# Tuning a helical minibinder against a DUF5858 protein

This site asks a binder to cover exposed hydrophobic side chains on a set of strands without stranding the acidic groups around them. Burying carbon is usually favorable, while taking water away from an unpaired charge is costly. The target is a DUF5858 domain-containing protein from Sulfolobaceae, and the binder has 80 residues. All structures and outcomes here are computed predictions, and none comes from an assay.

Target: MSELEVSLRKMKSKGDKESVLQFLREIMKLIPPSDDFGISLSKKGVHEYVLDRNGVVVISLSEDEFLPFFSANHKRIELDKIPDDVLRDIKVNWKNILDQLRDYALEYSKLDKKYLKVADEINGVLFENL

Starting binder: SALREAEEALADFLSERIDTLSSEEEFAAMRGIIKGLLVFAKKNKNYRFFRQMTEVLNHFNAAFFEFLAEQARRRRRRRR

Co-folded model of the target and the binder:
């Protein structure tokens, strides 16, 4: 049983913050070494929480109601600062999160064939935990 | 990759274009283009391009702020 699958099962059984964070850490180990990818974890209003190799980034687009400006931001947050409602979304949507990682691993395998095996591992976890 | 190179070229082009904007209509058009590209990048989960376009937006906002400040100076009594 892979470390990813162990962490998934612990998250599903315990459901506490640390089990969710450990699941994210196991996913981070499998993300290809590129800075042009992120896994959407949760969308909350104008904010989107995205996981990459280095942790969580919050991405936003907003318009000022009063001035003719708009803003776009991206800000890295520490894993222990992930809001509880985002942690809940991760627990609920783990399958979609793994689907995103698998799809990227398949695309990245065009550059590094070892990521075919990563995609196969993820597919195994998905099938074993339906 | 060809896509990454095209995104970098587009970001560079827009940044140079921002330096030539001189009318409210030109700023409004560029604002729409930059917003559309940020929305598109976010929707397509192209977070690297989103970050590149955030830098372009920051450049645009600085230029637009300076344009608005210049318009305010021109509205003084001495300039009508």
């Amino acid at each position: 049983m892979s470390e990813l699958e162990v962490s998934l099962r612990k998250m599903k059984s315990k459901g506490d913050k640390e089990s969710v964070l450990q699941f994210l850490r196991e996913i981070m180990k499998l993300i290809p070494p590129s800075d042009d990818f992120g896994i959407s974890l949760s969308k909350k209003g104008v904010h989107e929480y995205v996981l990459d190799r280095n942790g969580v980034v919050v991405i936003s687009l907003s318009e000022d109601e009063f001035l003719p400006f708009f803003s776009a931001n991206h800000k890295r947050i520490e894993l222990d600062k992930i809001p509880d409602d985002v942690l809940r979304d991760i627990k609920v949507n783990w399958k979609n999160i793994l689907d995103q990682l698998r799809d990227y691993a398949l695309e990245y395998s065009k550059l590094d064939k070892k990521y075919l095996k990563v995609a196969d591992e993820i597919n195994g976890v998905l099938f074993e935990n339906l | 990759s060809a896509l990454r190179e095209a995104e970098e070229a587009l970001a560079d082009f827009l940044s140079e274009r921002i330096d030539t904007l001189s009318s409210e209509e030109e700023f409004a058009a560029m604002r729409g283009i930059i917003k559309g590209l940020l929305v598109f990048a976010k929707k397509n989960k192209n977070y690297r391009f989103f970050r590149q376009m955030t830098e372009v937006l920051n450049h645009f906002n600085a230029a637009f702020f300076e344009f608005l400040a210049e318009q305010a100076r021109r509205r003084r009594r001495r300039r009508r």

Every replacement is in the binder. Each variant is made from the running best and compared with it, and only improvements carry forward.

## Y47L/L68M

With Y47L/L68M in place, predicted binding rises, giving a new running best. In binder helix 3, Tyr47 hydrogen bonds to target Glu48. Leucine gives that up, keeps target Val50 and Ile59, and adds Val57 and Asp52, so it may fit this mostly nonpolar patch better. Binder Met68 meets target Phe69 as leucine did. Neither replacement is tested alone.

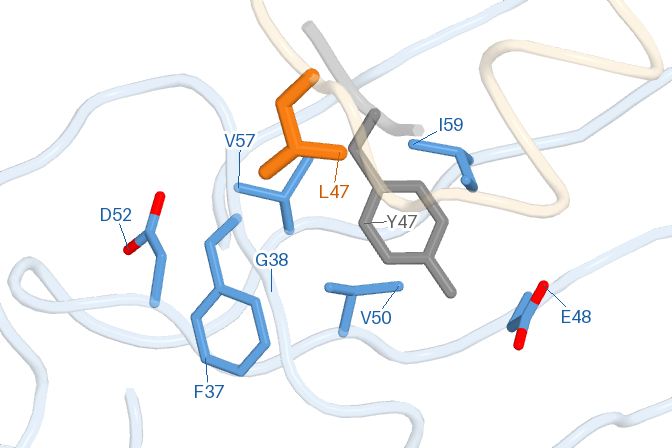
Y47L near target Glu48, Val50, Val57 and Ile59, with the old side chain gray, the new one orange and target residues blue. Only one of the repeated predictions is pictured each time, with dashes for its possible hydrogen bonds; the discussion ignores those that don't recur across predictions.

## K42Y

Predicted binding with K42Y holds, so lysine stays. In binder helix 2, Lys42 forms a salt bridge with target Glu48. Tyrosine substitutes a hydrogen bond and still lies against target Ile59 and Leu61, suggesting that a neutral donor serves about as well.

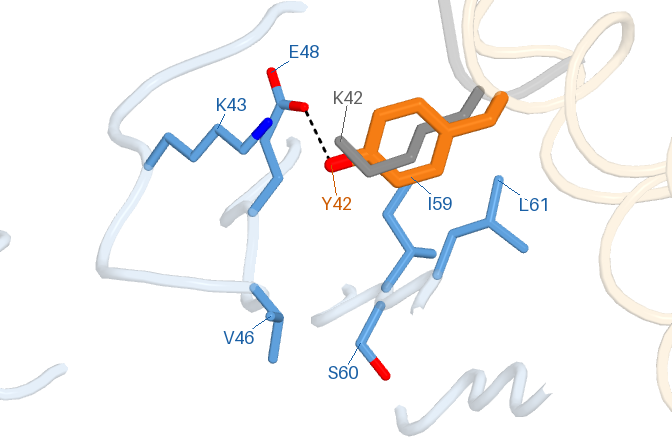
K42Y near target Glu48, Ile59, Ser60 and Leu61.

## R4K/L47D/F64V

Bearing R4K/L47D/F64V, the binder is predicted to bind far less strongly. No reliable pose emerges, so the new contacts are unknown. My suspect is binder Asp47, which would put a carboxylate among target Val50, Val57 and Ile59, close to acidic Asp52. Shortening binder Phe64 or changing Arg4 in helix 1 could also contribute.

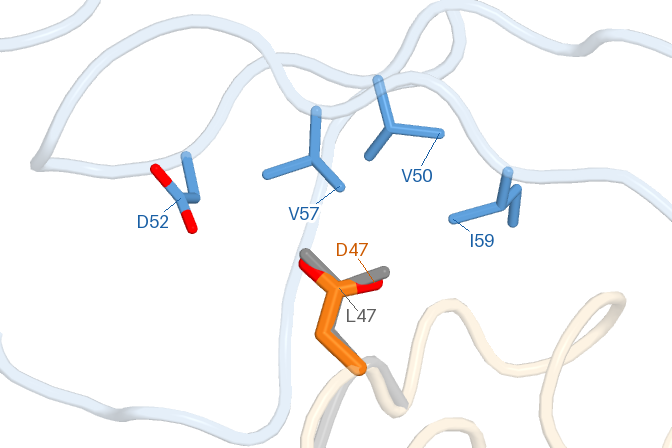
L47D laid onto the earlier design's pose, near target Val50, Asp52, Val57 and Ile59.

## R4H/K45R/L57V

With R4H/K45R/L57V in place, predicted binding falls. In the binder's loop, Arg45 loses lysine's salt bridge to target Glu48, though it hydrogen bonds to the Gly38 backbone. Binder His4 trades a salt bridge with target Asp35 for a hydrogen bond to Asp36. Binder Val57, in helix 3, keeps target Phe70 but loses Ser71 and Ala72. The cost cannot be pinned on one replacement.

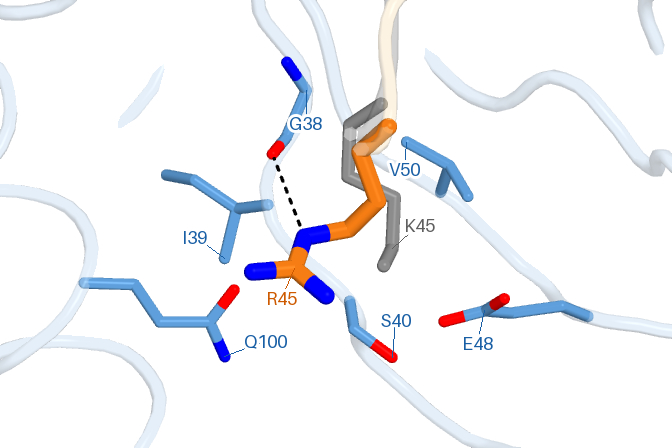
K45R near target Gly38, Ser40, Glu48 and Val50.

## F64L

Predicted binding with F64L improves, and leucine joins the running best. Both side chains reach from binder helix 3 to the target's loop residues Pro68 and Phe69. Binder Arg48 also gains a backbone hydrogen bond with target Asp35. Leucine may let the helix settle better, but the unchanged local partners leave that uncertain.

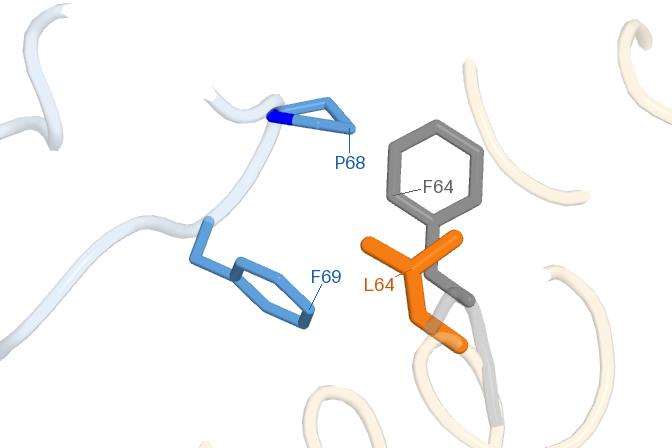
F64L beside target Pro68 and Phe69.

## R4M/F50L/R51Y

Bearing R4M/F50L/R51Y, the binder is expected to bind about as strongly, and the set is left behind. Binder Met4 drops the salt bridge to target Asp35. In helix 3, binder Leu50 keeps target Ile59 but loses Ala72 and His74, while binder Tyr51 meets His74 as arginine did. The lost contacts appear dispensable here.

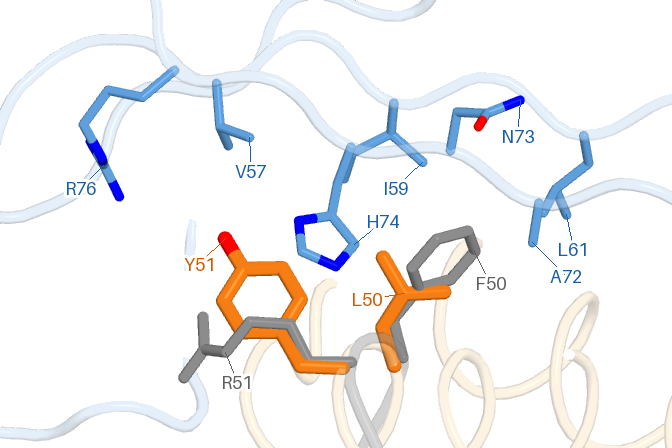
F50L and R51Y near target Ile59, Ala72 and His74.

## R51A

With R51A in place, predicted binding stays level, and arginine remains. Even alanine touches target His74, so arginine's length and charge probably add little.

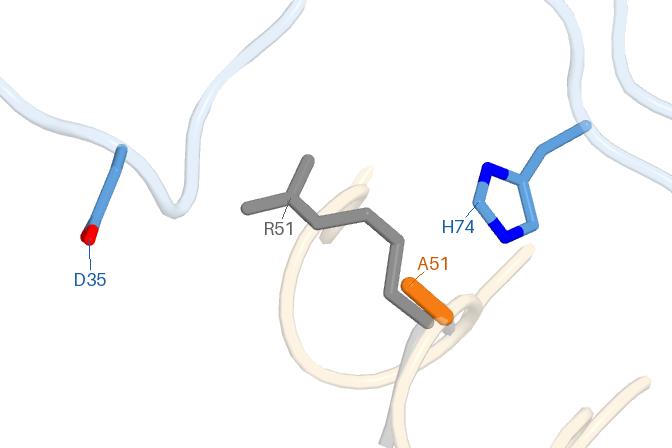
R51A near target Asp35 and His74.

## R31K/F65Y

Predicted binding with R31K/F65Y holds, leaving the running best unchanged. In helix 2, binder Lys31 preserves arginine's salt bridge to target Glu63 and hydrogen bond to the Pro68 backbone, though it loses Phe70. In helix 3, binder Tyr65 still meets target Phe69. Both replacements seem to keep the useful chemistry.

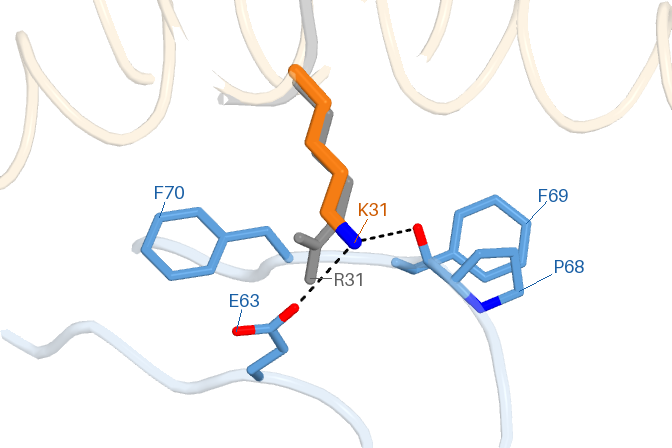
R31K near target Glu63, Pro68, Phe69 and Phe70.

## K35R/L38M/N46S

Bearing K35R/L38M/N46S, the binder is predicted to bind far less strongly. In helix 2, binder Arg35 keeps the salt bridge to target Glu63, but binder Met38 loses leucine's contact with target Phe70. In the loop, binder Ser46 only grazes target Asp36, where asparagine rested, and binder Glu7 comes near that same acid. Poorer packing and charge repulsion may combine.

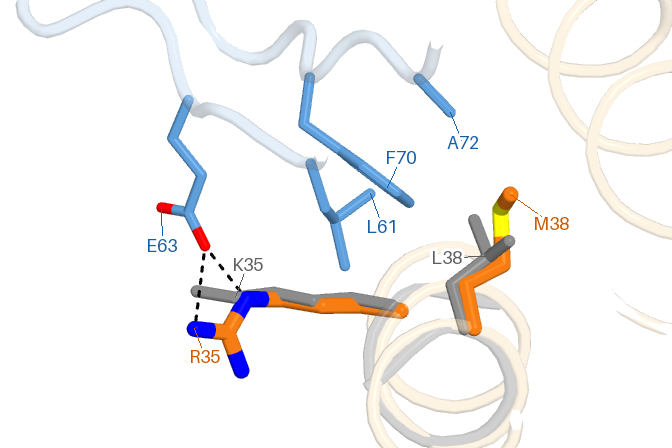
L38M and K35R near target Leu61, Glu63, Phe70 and Ala72.

## K35F/N44R/K45L

With K35F/N44R/K45L in place, predicted binding rises, and all three enter the running best. Binder Phe35 gives up the salt bridge to target Glu63, keeps Phe70 and adds Leu61. Binder Leu45 gives up the bridge to target Glu48 and adds Ile39 and Val50. Binder Arg44 has no lasting target contact. Together, the new nonpolar contacts seem to outweigh the exposed ion pairs.

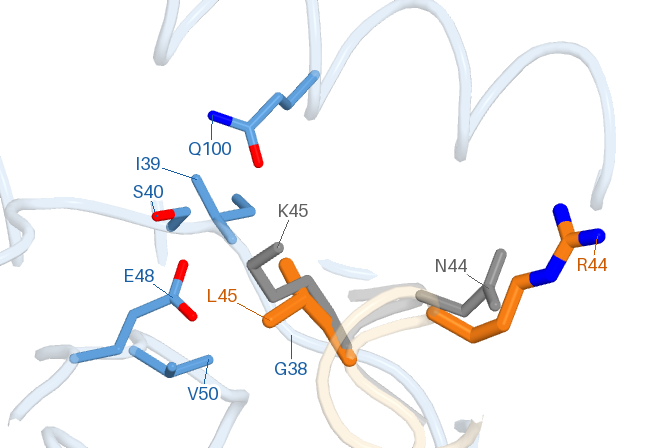
K45L and N44R near target Gly38, Ile39, Ser40, Glu48 and Val50.

## F35K/L45K/L47Y

Predicted binding with F35K/L45K/L47Y, all reversions, worsens sharply. Binder Lys35 regains its bridge to target Glu63 but loses Leu61. Binder Lys45 loses target Ile39 and Val50, and binder Tyr47 loses target Val50, Asp52 and Val57 while picking up Phe37. This supports the value of the three displaced residues as a group.

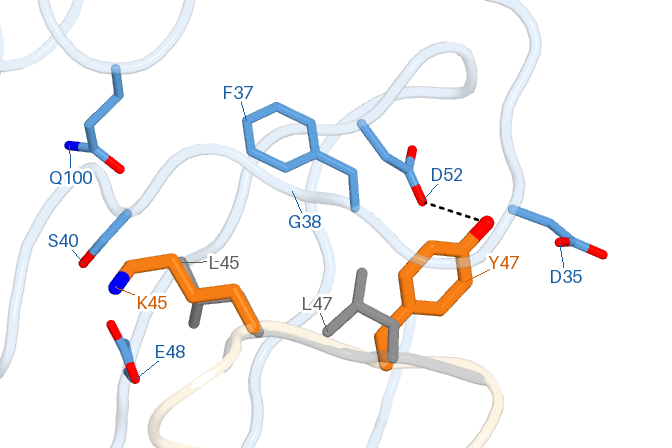
L45K and L47Y near target Phe37, Gly38, Ser40 and Asp52.

## L45F/N46S

Bearing L45F/N46S, the binder is expected to bind much less strongly. Binder Phe45 exchanges target Ile39 for Glu48, and neighboring binder Leu47 loses target Val50 and Asp52, so the ring may crowd the loop. However, binder Ser46 again scarcely reaches target Asp36, and it could be responsible too.

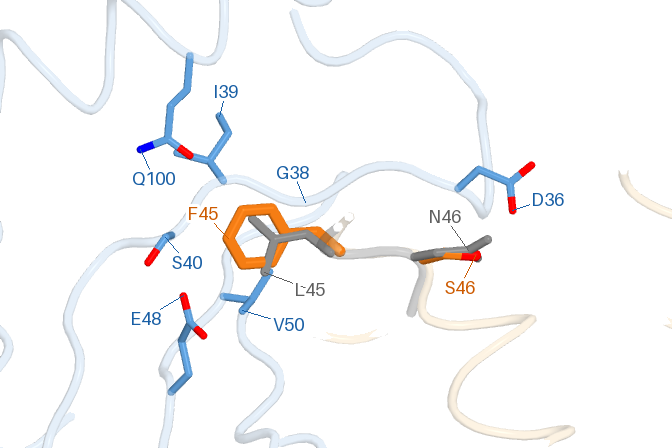
L45F and N46S near target Asp36, Ile39, Glu48 and Val50.

## L45V/F50M

With L45V/F50M in place, predicted binding falls steeply. Binder Val45 loses target Ile39 and Ser40, while binder Met50 keeps Ile59 but loses target Leu61 and Ala72. Since leucine was tolerated at position 50 with similarly reduced contact, I lean toward valine being too short, though the pair is not separated.

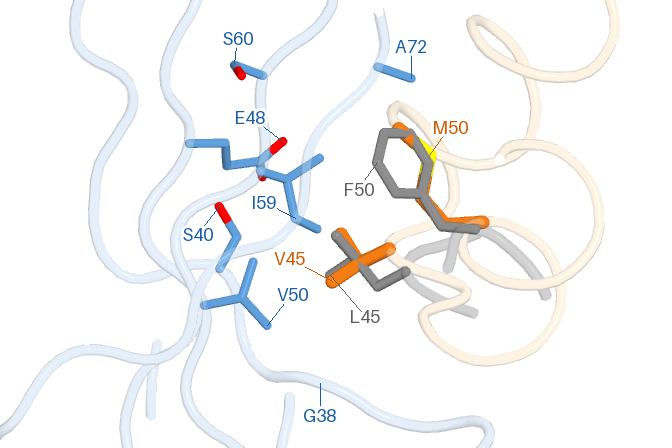
L45V and F50M near target Ser40, Val50, Ile59 and Ala72.

## R31D/L47F/L64Q

Predicted binding with R31D/L47F/L64Q worsens greatly. Binder Asp31 loses the hydrogen bond to the target's Pro68 backbone, and binder Gln64 leaves Pro68 and Phe69. Binder Asn61 also loses its hydrogen bond to the target's Phe70 backbone, suggesting this end of the interface loosens. Meanwhile, binder Phe47 shifts from target Val50 and Asp52 toward His74.

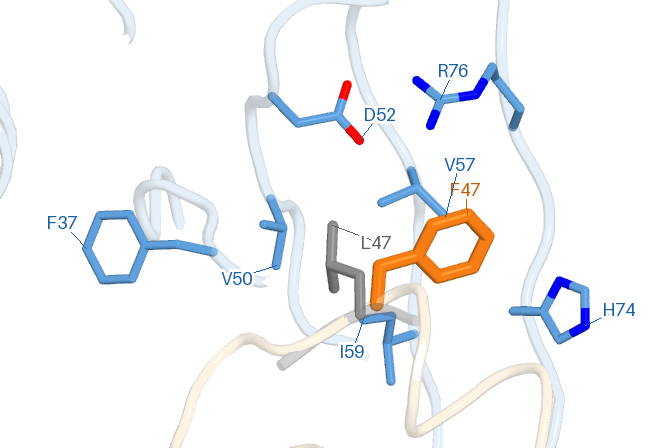
L47F near target Val50, Asp52, Val57, Ile59 and His74.

## F35Y/L38A/R48K

Bearing F35Y/L38A/R48K, the binder is predicted to bind less strongly. Binder Tyr35 keeps phenylalanine's partners, and binder Lys48, in helix 3, stays against target Asp35. Binder Ala38 reaches target Leu61 but no longer Phe70 or Ala72, making a gap in the packing the likeliest cause.

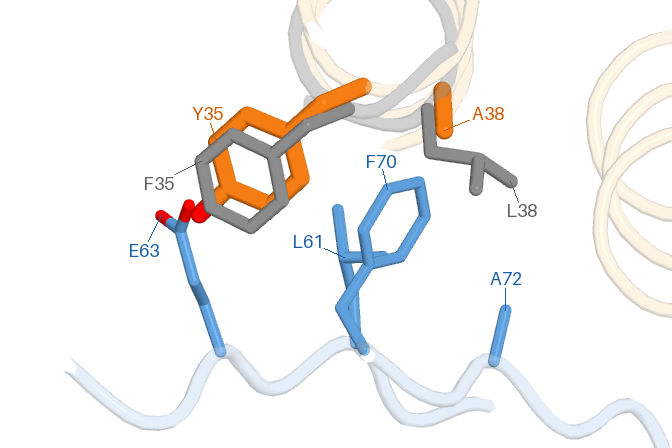
F35Y and L38A near target Leu61, Glu63, Phe70 and Ala72.

## T54V/L57G

With T54V/L57G in place, predicted binding rises, and the pair becomes part of the running best. In helix 3, binder Val54 swaps threonine's hydroxyl for a methyl, keeping target Ala72 and adding Asn73. Binder Gly57 loses nearly all of leucine's contact, but binder Phe60 now reaches target Phe70. The freed space may allow repacking, although glycine usually destabilizes helices and could simply be tolerated.

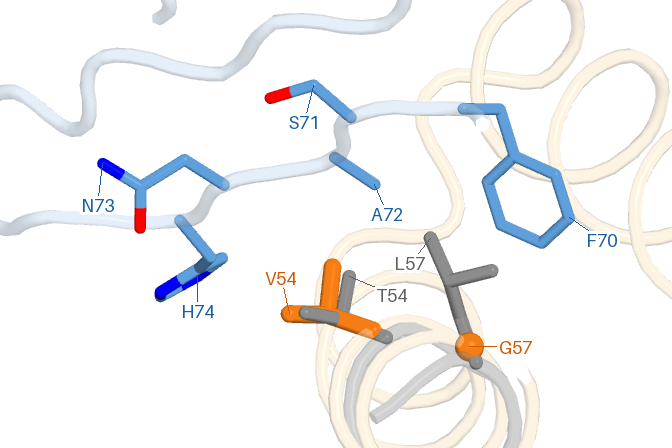
T54V and L57G near target Phe70, Ser71, Ala72 and Asn73.

## E24S/L45P

Predicted binding with E24S/L45P worsens. Position 24, in binder helix 2, has no stable target contact either way. Binder Pro45 touches only target Val50, losing leucine's contacts with Gly38, Ile39 and Ser40 and its backbone hydrogen bond to Gly38. Proline's rigid ring and missing amide hydrogen probably disturb the loop.

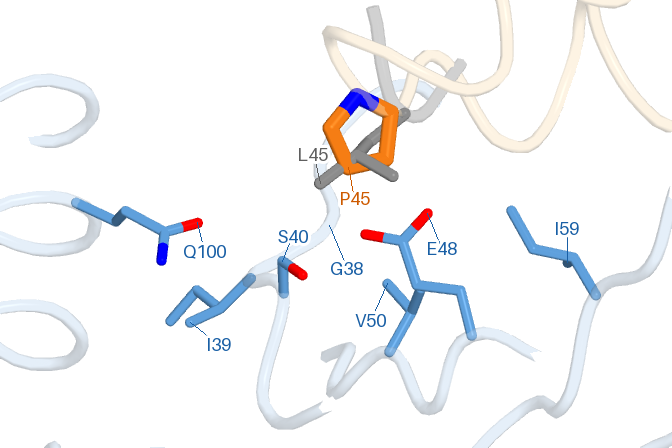
L45P near target Gly38, Ile39, Ser40 and Val50.

## Q71E/R77G

Bearing Q71E/R77G, the binder is expected to bind with about the same strength, so neither is kept. Both lie late in binder helix 3 and form no lasting target contact before or after, which fits the outcome.

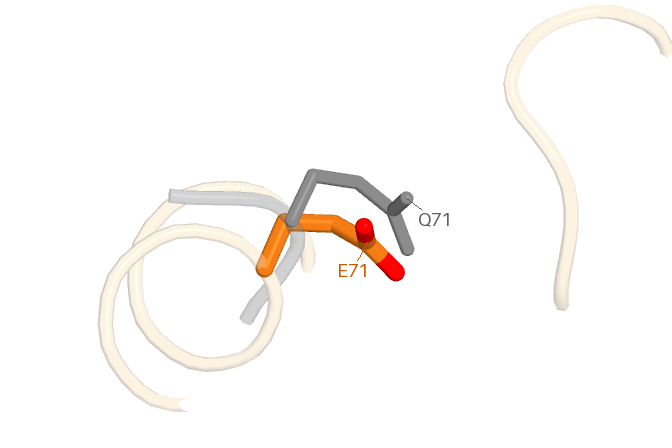
Q71E, with no target residue close enough to draw.

## The resulting binder

The overall best carries K35F/N44R/K45L/Y47L/T54V/L57G/F64L/L68M. It is predicted to bind far better than the start, with a confidently modelled interface.

Final binder: SALREAEEALADFLSERIDTLSSEEEFAAMRGIIFGLLVFAKKRLNLRFFRQMVEVGNHFNAALFEFMAEQARRRRRRRR

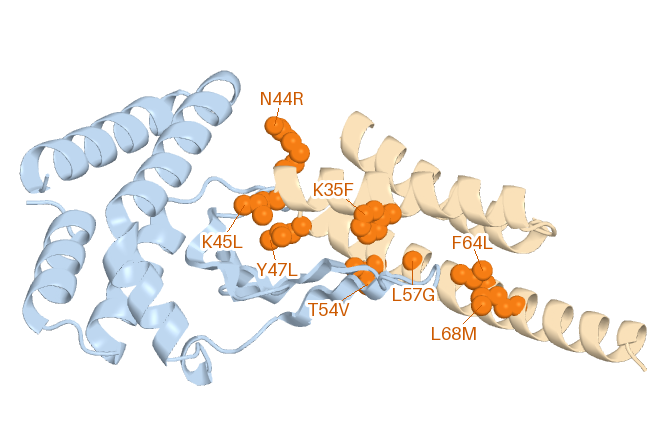
The whole final complex, with the target pale blue, the binder pale orange and side chains that differ from the start as orange spheres.

## What this target wants

The predictions favor well-fitted nonpolar side chains. Binder Phe35 and Leu38 cover target Leu61 and Phe70, binder Leu45 lies along target Gly38 to Ser40, and binder Leu47 meets target Val50 and Ile59. Binder Leu64 suits target Pro68 and Phe69, the only gain shown by a lone replacement. Binder Val54 and Gly57 are favored as a pair near target Phe70 to Asn73.

Around that core, the models retain polar anchors on the binder: arginine or lysine at 31 for the target's Pro68 backbone, a donor at 42 for target Glu48, Asn46 beside target Asp36, and Asn61 for the target's Phe70 backbone. Binder positions 51, 71 and 77 look permissive.

The predictions disfavor variants with a charged, aromatic, shorter or proline residue at 45, an acid or ring at 47, alanine or methionine at 38, serine at 46, aspartate at 31, or valine or glutamine at 64. Each of these comes with other replacements, so treat them as cautions rather than isolated effects.